Changing an antibody Fv against a Nocardia protein

The target is a pyridoxamine 5'-phosphate oxidase putative domain-containing protein from Nocardia, or possibly one domain of it: MSLPRTTSKSLSDSEIRQLAARIEAGQKPTVWFTAAAVGIEAGRSGKVVGMADPSEPDYLRVRPAGSTDTLAFSPSELTLASPHRRGRR

The starting Fv, with its heavy chain (HC) and light chain (LC) each numbered sequentially: VH: EVQLVQSGAEVKKPGDSLKISCKGSGYTFTNYRIGWVRQKPGKGLEWMGIIYVDEIVKRYSPSSLGQVSISVDKSISTAYLQWSSLKASDTAMYYCARGHPEGSPPYSPYHFAYWGQGTLVTVSS VL: QSVLTQPPSVSAAPGQKVTISCSGSNSNVRRMFVSWYQQLPETAPKLLIYESNKRPSGIPDRFSGSKSGTSATLGITGLQTGDEADYYCGTYDDKGSQFVFGTGTKVTVL

Predicted starting complex, target first:
Amino acid sequence: MSLPRTTSKSLSDSEIRQLAARIEAGQKPTVWFTAAAVGIEAGRSGKVVGMADPSEPDYLRVRPAGSTDTLAFSPSELTLASPHRRGRR
Amino acid sequence: EVQLVQSGAEVKKPGDSLKISCKGSGYTFTNYRIGWVRQKPGKGLEWMGIIYVDEIVKRYSPSSLGQVSISVDKSISTAYLQWSSLKASDTAMYYCARGHPEGSPPYSPYHFAYWGQGTLVTVSS
Amino acid sequence: QSVLTQPPSVSAAPGQKVTISCSGSNSNVRRMFVSWYQQLPETAPKLLIYESNKRPSGIPDRFSGSKSGTSATLGITGLQTGDEADYYCGTYDDKGSQFVFGTGTKVTVL
């Protein structure tokens, strides 16, 4: 697996609202970890399984691919942009 | 009378698995987060991670992610720290500590008011 | 990884005052609450100061905390032999999304 150098910025306010709406609809949207993600490989995918109050620094609840754990992350650690050039379906 | 009581000292060999425990009492266990802190011999305190007990959501330090697993069993008010394969460098005192309240305001305290007595883990060949 | 730097040791005679600095950054000490911990020999840490300047019940007022910019300070007045311990600051680091302890300061009573 070859990971491109990520230049993605943290999740924007509009992207966060989009994620929130999808979670409310019962979906578990795919996100990717950025180079800012602490303790996890940039470019690894995960599923957003919930959100806490946005005033918490790490309010996004994500299950990384290949993990049974649900972990807490901040918006700066995540992106909606797939690291693969063709995107991920 | 908040208490965190940890399991006893362990003497292990490299490659062994281990699960140590931290039982909370004197408060509603699911209302607070539980952090794990290690202290290698002669060294300072090192935060390893935290579990949001009610949600069962975790955050690890960079050095702990993929190396240990934090978990809880709410039915017995107990948090755990677990290794699948210990290394000699895991020799340390391990503390659990009660973190900030679940569902508290966004600026809830980033502090640990109550601490377990510690579990000494010695890993040697 | 972010580091909260403390002097390795400080010392003073009984009855004197010591101060312990905790040097951090904008992503931690500046923006976040600081806590301080006392670790007596062979014991678990004990919370001394939370929210940068507040004392839990049972902590005498000769222990005080303050913060200015990216630096926090623990003050101990009326130094007693029972204060001989290691002291750690701690804070959440917003950039690293993790809690961080300071490097620790040994207080010696002369």

All structures and binding outcomes here are predictions from a computational model, and none is measured.

1. What happens when the starting design, the first incumbent, takes two changes in CDR-L3, Y to S at LC position 92 and D to Y at LC position 94? It becomes a poorer predicted binder. LC Y92 lies against the target's P57, which LC D94 only grazes, and the variant cannot be placed reliably on the target. Aromatic rings pair well with proline, so serine may give up useful surface, but the new tyrosine could equally be responsible. Neither change is kept.

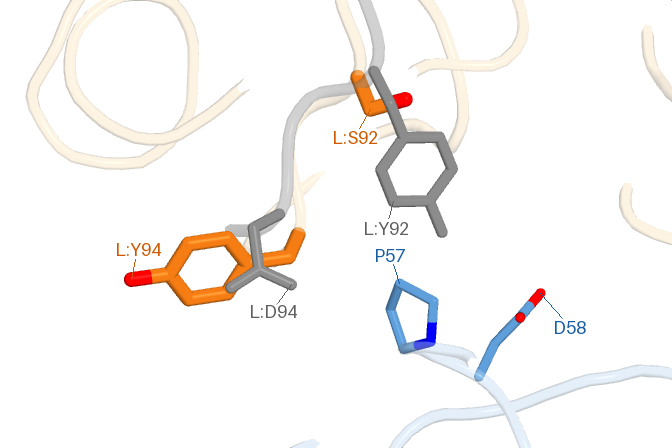
LC Y to S at 92 and D to Y at 94 are shown near the target's P57 and D58, with old side chains gray, new ones orange and target residues blue. Dashes in these pictures mark polar contacts in a single prediction; the text follows the consensus of the predictions, so the two can differ.

2. How does the incumbent respond to V to M at HC position 57, in CDR-H2, together with P to S at HC position 106, in CDR-H3? The result is a poorer predicted binder, so both are dropped. HC V57 nestles against the target's R61, T70, L71 and A72, while HC P106 rests on its S55. The variant has no dependable pose. A long methionine might fit badly where compact valine sits, or serine might loosen the loop, and this step cannot separate the two.

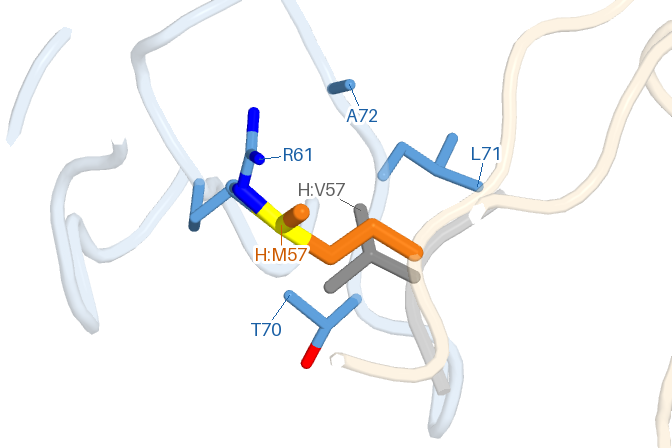
HC V to M at 57 is shown with the target's R61, T70, L71 and A72.

3. What does S to P at LC position 97, in CDR-L3, do? It gives a better predicted binder and a new incumbent. The serine only brushes the target's S74 and E77, whereas proline presses against both and against D58. HC Y110 also gains a hydrogen bond to the target's D58. Proline probably helps by adding surface and restricting the loop's backbone.

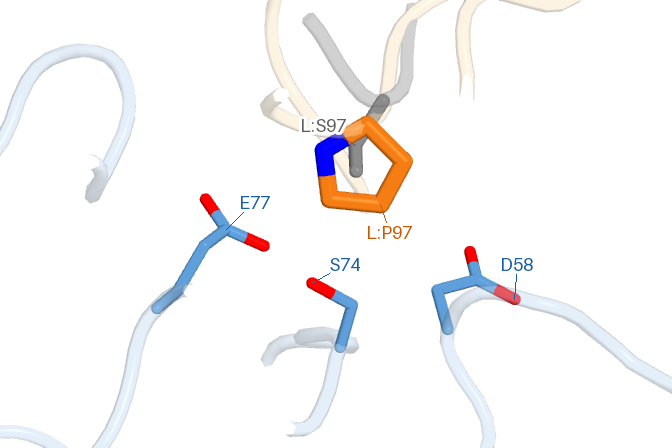
LC S to P at 97 is shown with the target's D58, S74 and E77.

4. Next door, what comes of G to L at LC position 96? This variant is a poorer predicted binder, and the glycine stays. Both residues merely skim the target's A36, V38 and E77, so the contacts do not explain the decline.

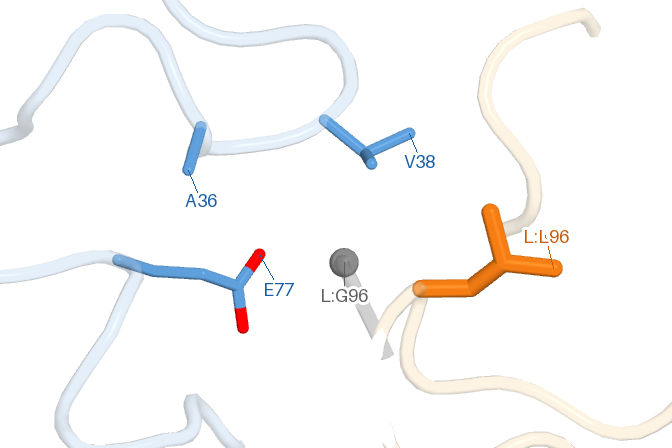
LC G to L at 96 is shown with the target's A36, V38 and E77.

5. Suppose R to H at HC position 33, in CDR-H1, is paired with Y to M at LC position 92. What follows? The variant is about as good a predicted binder as the incumbent, which remains in place. HC R33 forms a salt bridge with the target's E56 and LC Y92 meets its P57, but neither replacement holds a steady contact. The bond from HC Y110 to target D58 also goes, as does the contact of LC P97 with target E77. These losses cost surprisingly little, suggesting that none is indispensable here.

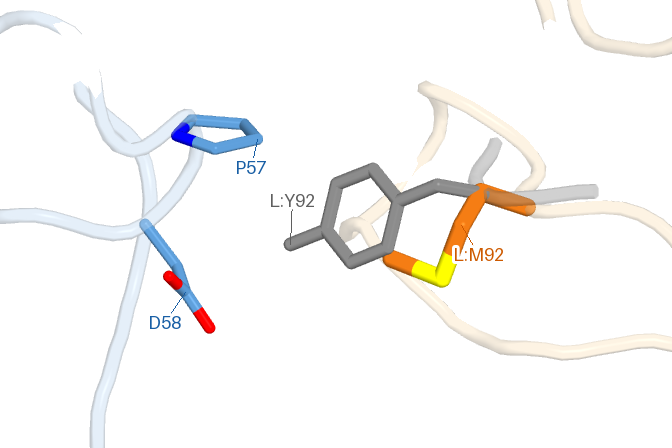
LC Y to M at 92 is shown with the target's P57 and D58.

6. Within CDR-H3, what is the effect of S to G at HC position 104 plus P to S at HC position 109? Together they make a far better predicted binder, which becomes the incumbent. Position 104 has no lasting target contact before or after, and position 109 gives up its contact with the target's P57. HC Y107 now lies against that proline, and the backbone of LC G96 gains a hydrogen bond to target S74. Meanwhile HC Y110 loses its bond to target D58, and LC P97 leaves target E77. Adding glycine and removing proline both free a backbone, so the loop may settle more comfortably, though neither change can be credited alone.

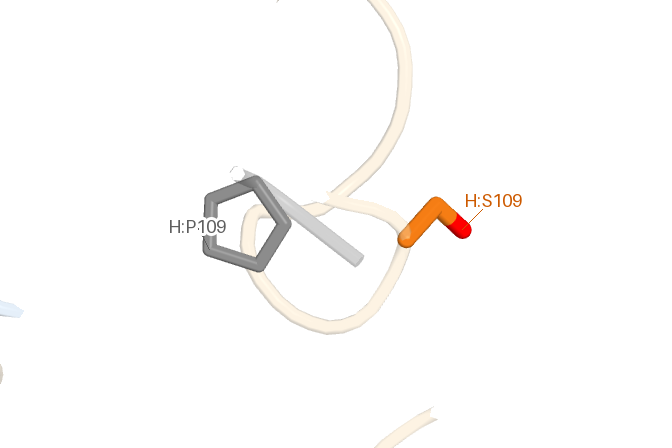
HC P to S at 109 is shown with the old binder laid onto the new pose and no target residue close enough to draw.

7. In the same loop, how does Y to G at HC position 107 fare? A poorer predicted binder results, and the tyrosine is retained. Its ring covers the target's P57, whereas glycine has no side chain to offer. LC P97 gains contact with target S74, but LC G96 loses its backbone hydrogen bond to that residue. As this is a single change, it supports a real contribution from HC Y107, probably through the pairing of its ring with proline.

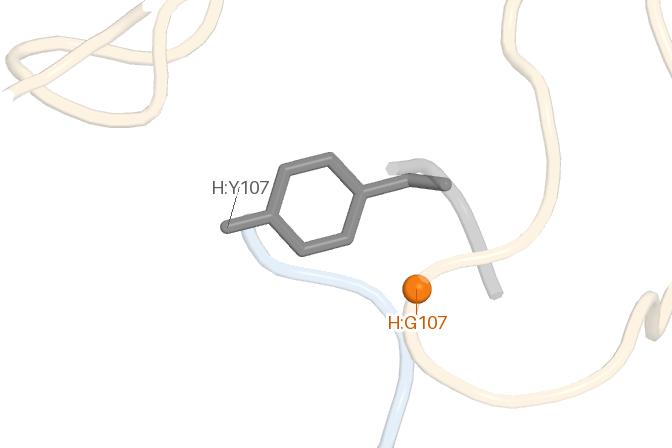
HC Y to G at 107 is shown with the old binder laid onto the new pose and no target residue within drawing range.

8. What if F to Y at HC position 112, in CDR-H3, accompanies G to L at LC position 96? The pair yields a better predicted binder, and both changes enter the incumbent. Neither aromatic residue at 112 touches the target steadily. LC L96 trades glycine's backbone hydrogen bond with target S74 for a faint contact with E77, while LC P97 settles against target S74. The contacts offer no clear reason for the gain. The same leucine was unfavorable in step 4, but CDR-H3 has changed since, so the credit cannot simply go to HC Y112.

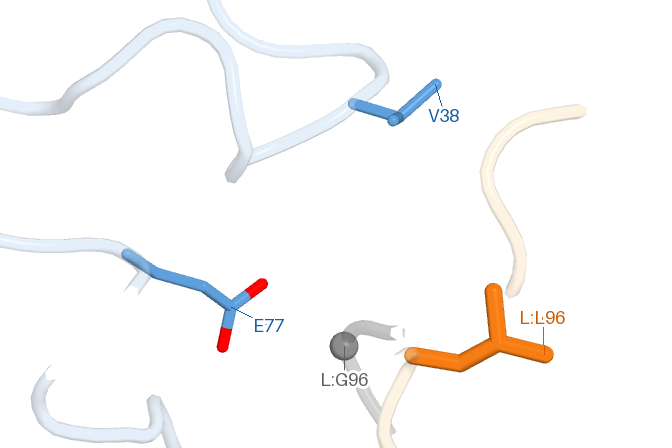
LC G to L at 96 is shown with the target's V38 and E77.

9. Where do D to S at LC position 94 and P to A at LC position 97 lead? They lead to a far poorer predicted binder and are discarded. LC P97 sits against the target's P57 and S74, while alanine only grazes S74 and E77. Serine at 94 loses the aspartate's marginal touch on target P57. Losing proline's surface and rigidity is a plausible cause, consistent with step 3, although position 94 may contribute.

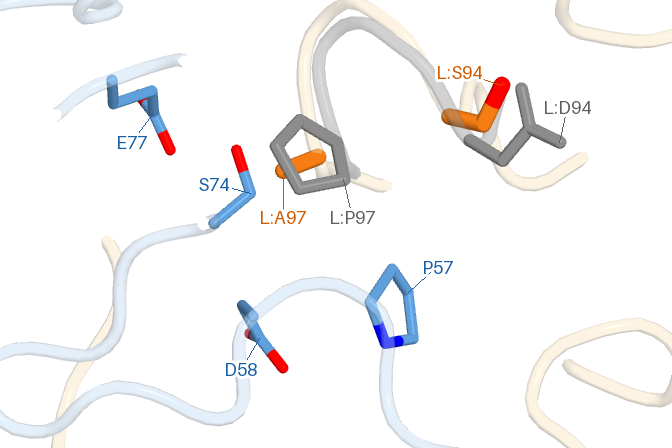
LC P to A at 97 and D to S at 94 are shown with the target's P57, D58, S74 and E77.

10. What about Y to R at LC position 92 on its own? The incumbent stays, because the variant is a far poorer predicted binder. Arginine still reaches the target's P57, as tyrosine does. Elsewhere, HC R59 gains contact with target F73, and LC L96 with target V38 and E77, but LC P97 comes away from target P57 and S74. Although the target's E56 and D58 flank its proline, the arginine forms no salt bridge. An unpartnered charge that disturbs CDR-L3 may explain why it does badly where neutral methionine was tolerated in step 5.

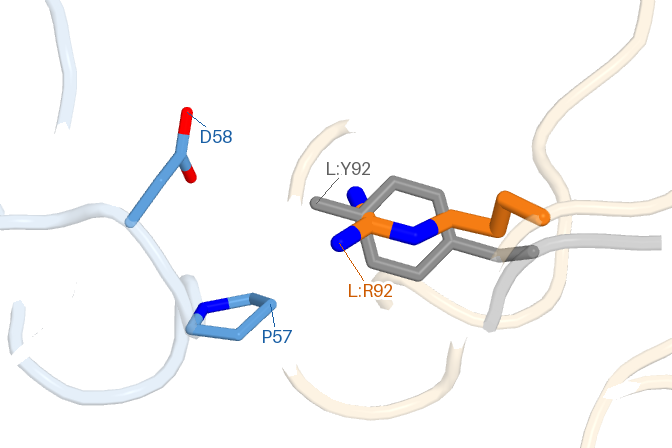
LC Y to R at 92 is shown with the target's P57 and D58.

11. Turning to CDR-H2, what does Y to A at HC position 52 bring? It brings a far poorer predicted binder, which is set aside. The tyrosine hydrogen-bonds to the target's D58 and lies against D58, R61 and A72, and alanine keeps none of this. The pose shifts, and HC V57 loses contact with target T70. The tyrosine therefore seems to be an anchor, with a ring that fills space and a hydroxyl suited to an acidic partner.

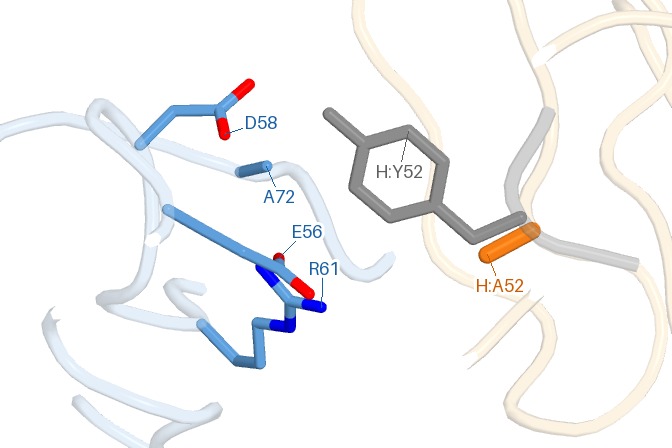
HC Y to A at 52 is shown with the target's E56, D58, R61 and A72.

12. How do R to L at HC position 59, in CDR-H2, and Y to K at LC position 92 perform together? This combination is a far poorer predicted binder and is not carried forward. HC R59 hydrogen-bonds to the backbone of target A72 and forms a salt bridge with target E77, neither of which a leucine side chain can do. LC Y92, the neighbor of target P57, again becomes a positive residue. No trustworthy pose emerges, and either change could account for that.

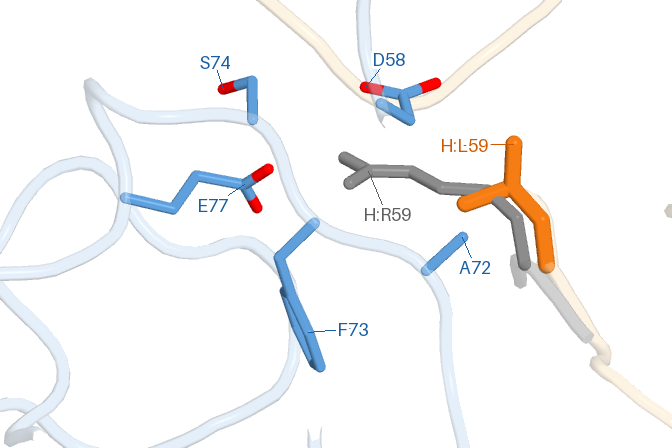
HC R to L at 59 is shown with the target's D58, A72, F73, S74 and E77.

13. What difference does K to S at LC position 95, in CDR-L3, make? Essentially none: the variant is a comparable predicted binder, and the incumbent keeps its lysine. Neither residue has a stable contact with the target, which fits a position whose charge and length matter little to this interface.

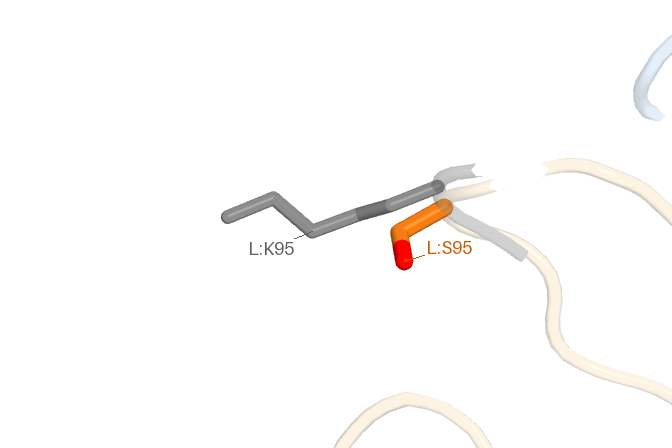
LC K to S at 95 is shown with no target residue near enough to draw.

14. What happens with K to N at HC position 58, in CDR-H2, and Y to G at HC position 110, in CDR-H3? The design becomes a far poorer predicted binder, so the incumbent stands. HC K58 lies along the target's D69, forms a salt bridge with it, and makes backbone-to-backbone hydrogen bonds with target T70 and A72, as paired strands do. With asparagine these all vanish and the pose shifts. Position 110 has no steady target contact before or after. The shorter, uncharged residue at 58 is the likelier cause, but glycine at 110 could also unsettle its loop.

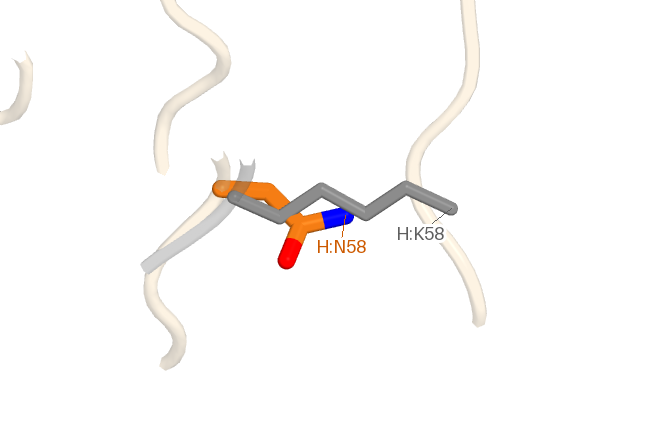
HC K to N at 58 is shown with the old binder laid onto the new pose and no target residue close enough to include.

15. What is the result of Y to S at HC position 52 combined with P to A at LC position 97? It is a far poorer predicted binder, and both changes are rejected. The tyrosine normally engages target D58, R61 and A72, and the proline target P57 and S74. Without them, the model cannot settle on a pose. Serine has a hydroxyl but lacks tyrosine's reach and ring. The outcome agrees with steps 9 and 11 without revealing each change's share.

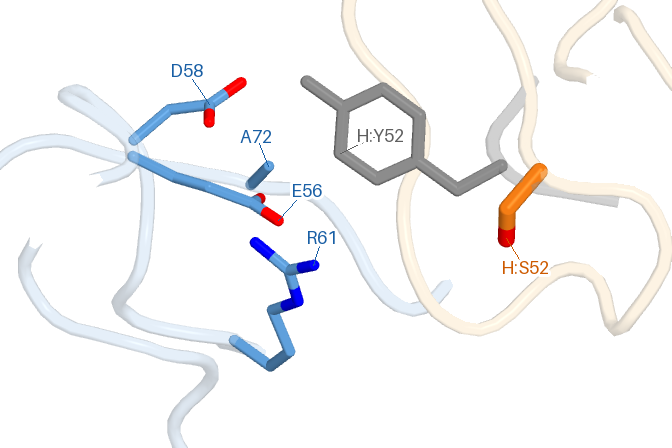
HC Y to S at 52 is shown with the target's E56, D58, R61 and A72, the variant laid onto the earlier design's pose.

16. How does the incumbent take R to G at HC position 59 along with Y to F at HC position 110? The variant is a far poorer predicted binder and does not replace it. The arginine's bonds to target A72 and E77 disappear, and the Fv adopts a different pose. There HC G59 grazes the target's A25, while position 110, previously without steady contact, meets target A20, I23 and E24. These new contacts probably reflect displacement from the original site. As in step 12, losing HC R59 is suspect but is not tested alone.

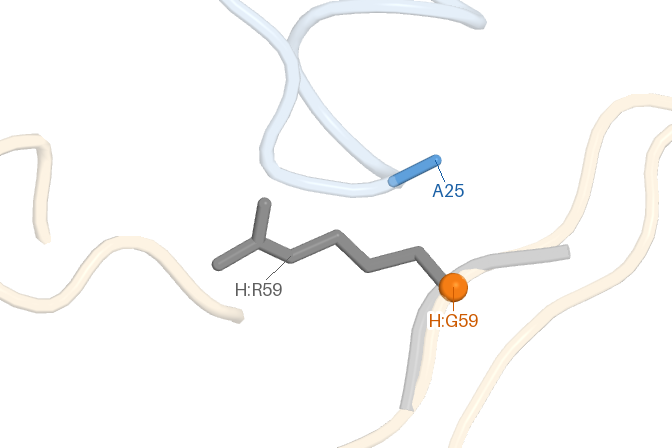
HC R to G at 59 is shown near the target's A25, with the old binder laid onto the new pose.

The best design overall is the incumbent from step 8, a far better predicted binder than the start, with a confidently modelled interface. It carries S to G at 104, P to S at 109 and F to Y at 112 in HC, and G to L at 96 and S to P at 97 in LC.

Its sequence is: VH: EVQLVQSGAEVKKPGDSLKISCKGSGYTFTNYRIGWVRQKPGKGLEWMGIIYVDEIVKRYSPSSLGQVSISVDKSISTAYLQWSSLKASDTAMYYCARGHPEGGPPYSSYHYAYWGQGTLVTVSS VL: QSVLTQPPSVSAAPGQKVTISCSGSNSNVRRMFVSWYQQLPETAPKLLIYESNKRPSGIPDRFSGSKSGTSATLGITGLQTGDEADYYCGTYDDKLPQFVFGTGTKVTVL

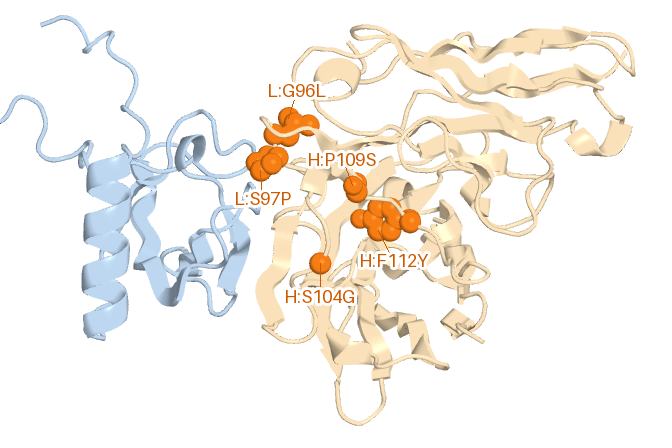
The whole final complex is shown with the target pale blue, the binder pale orange and side chains that differ from the start as orange spheres.

The predictions favor a binder that holds CDR-H2 against the target's stretch from D69 to A72. The clearest need is a large aromatic hydrogen-bond donor at HC 52, facing target D58. Steps with paired changes also suggest keeping compact valine at HC 57 and long, positive side chains at HC 58 and 59, for target D69 and E77. HC E55 pairs with target R61, and the framework residues HC Y60, P62 and L65 cover target L71, V38, G39 and I40, though none of these four is tested.

Around the target's P57, the predictions favor rings: tyrosine at HC 107, proline at LC 97 and tyrosine at LC 92, where methionine is tolerated in one pairing. They also favor glycine at HC 104 together with serine at HC 109, and tyrosine at HC 112 together with leucine at LC 96. LC 95 and perhaps HC 33 leave room for variation. What they argue against is shrinking HC 52, HC 107 or LC 97, stripping the charge from HC 58 or 59, and placing a positive residue at LC 92.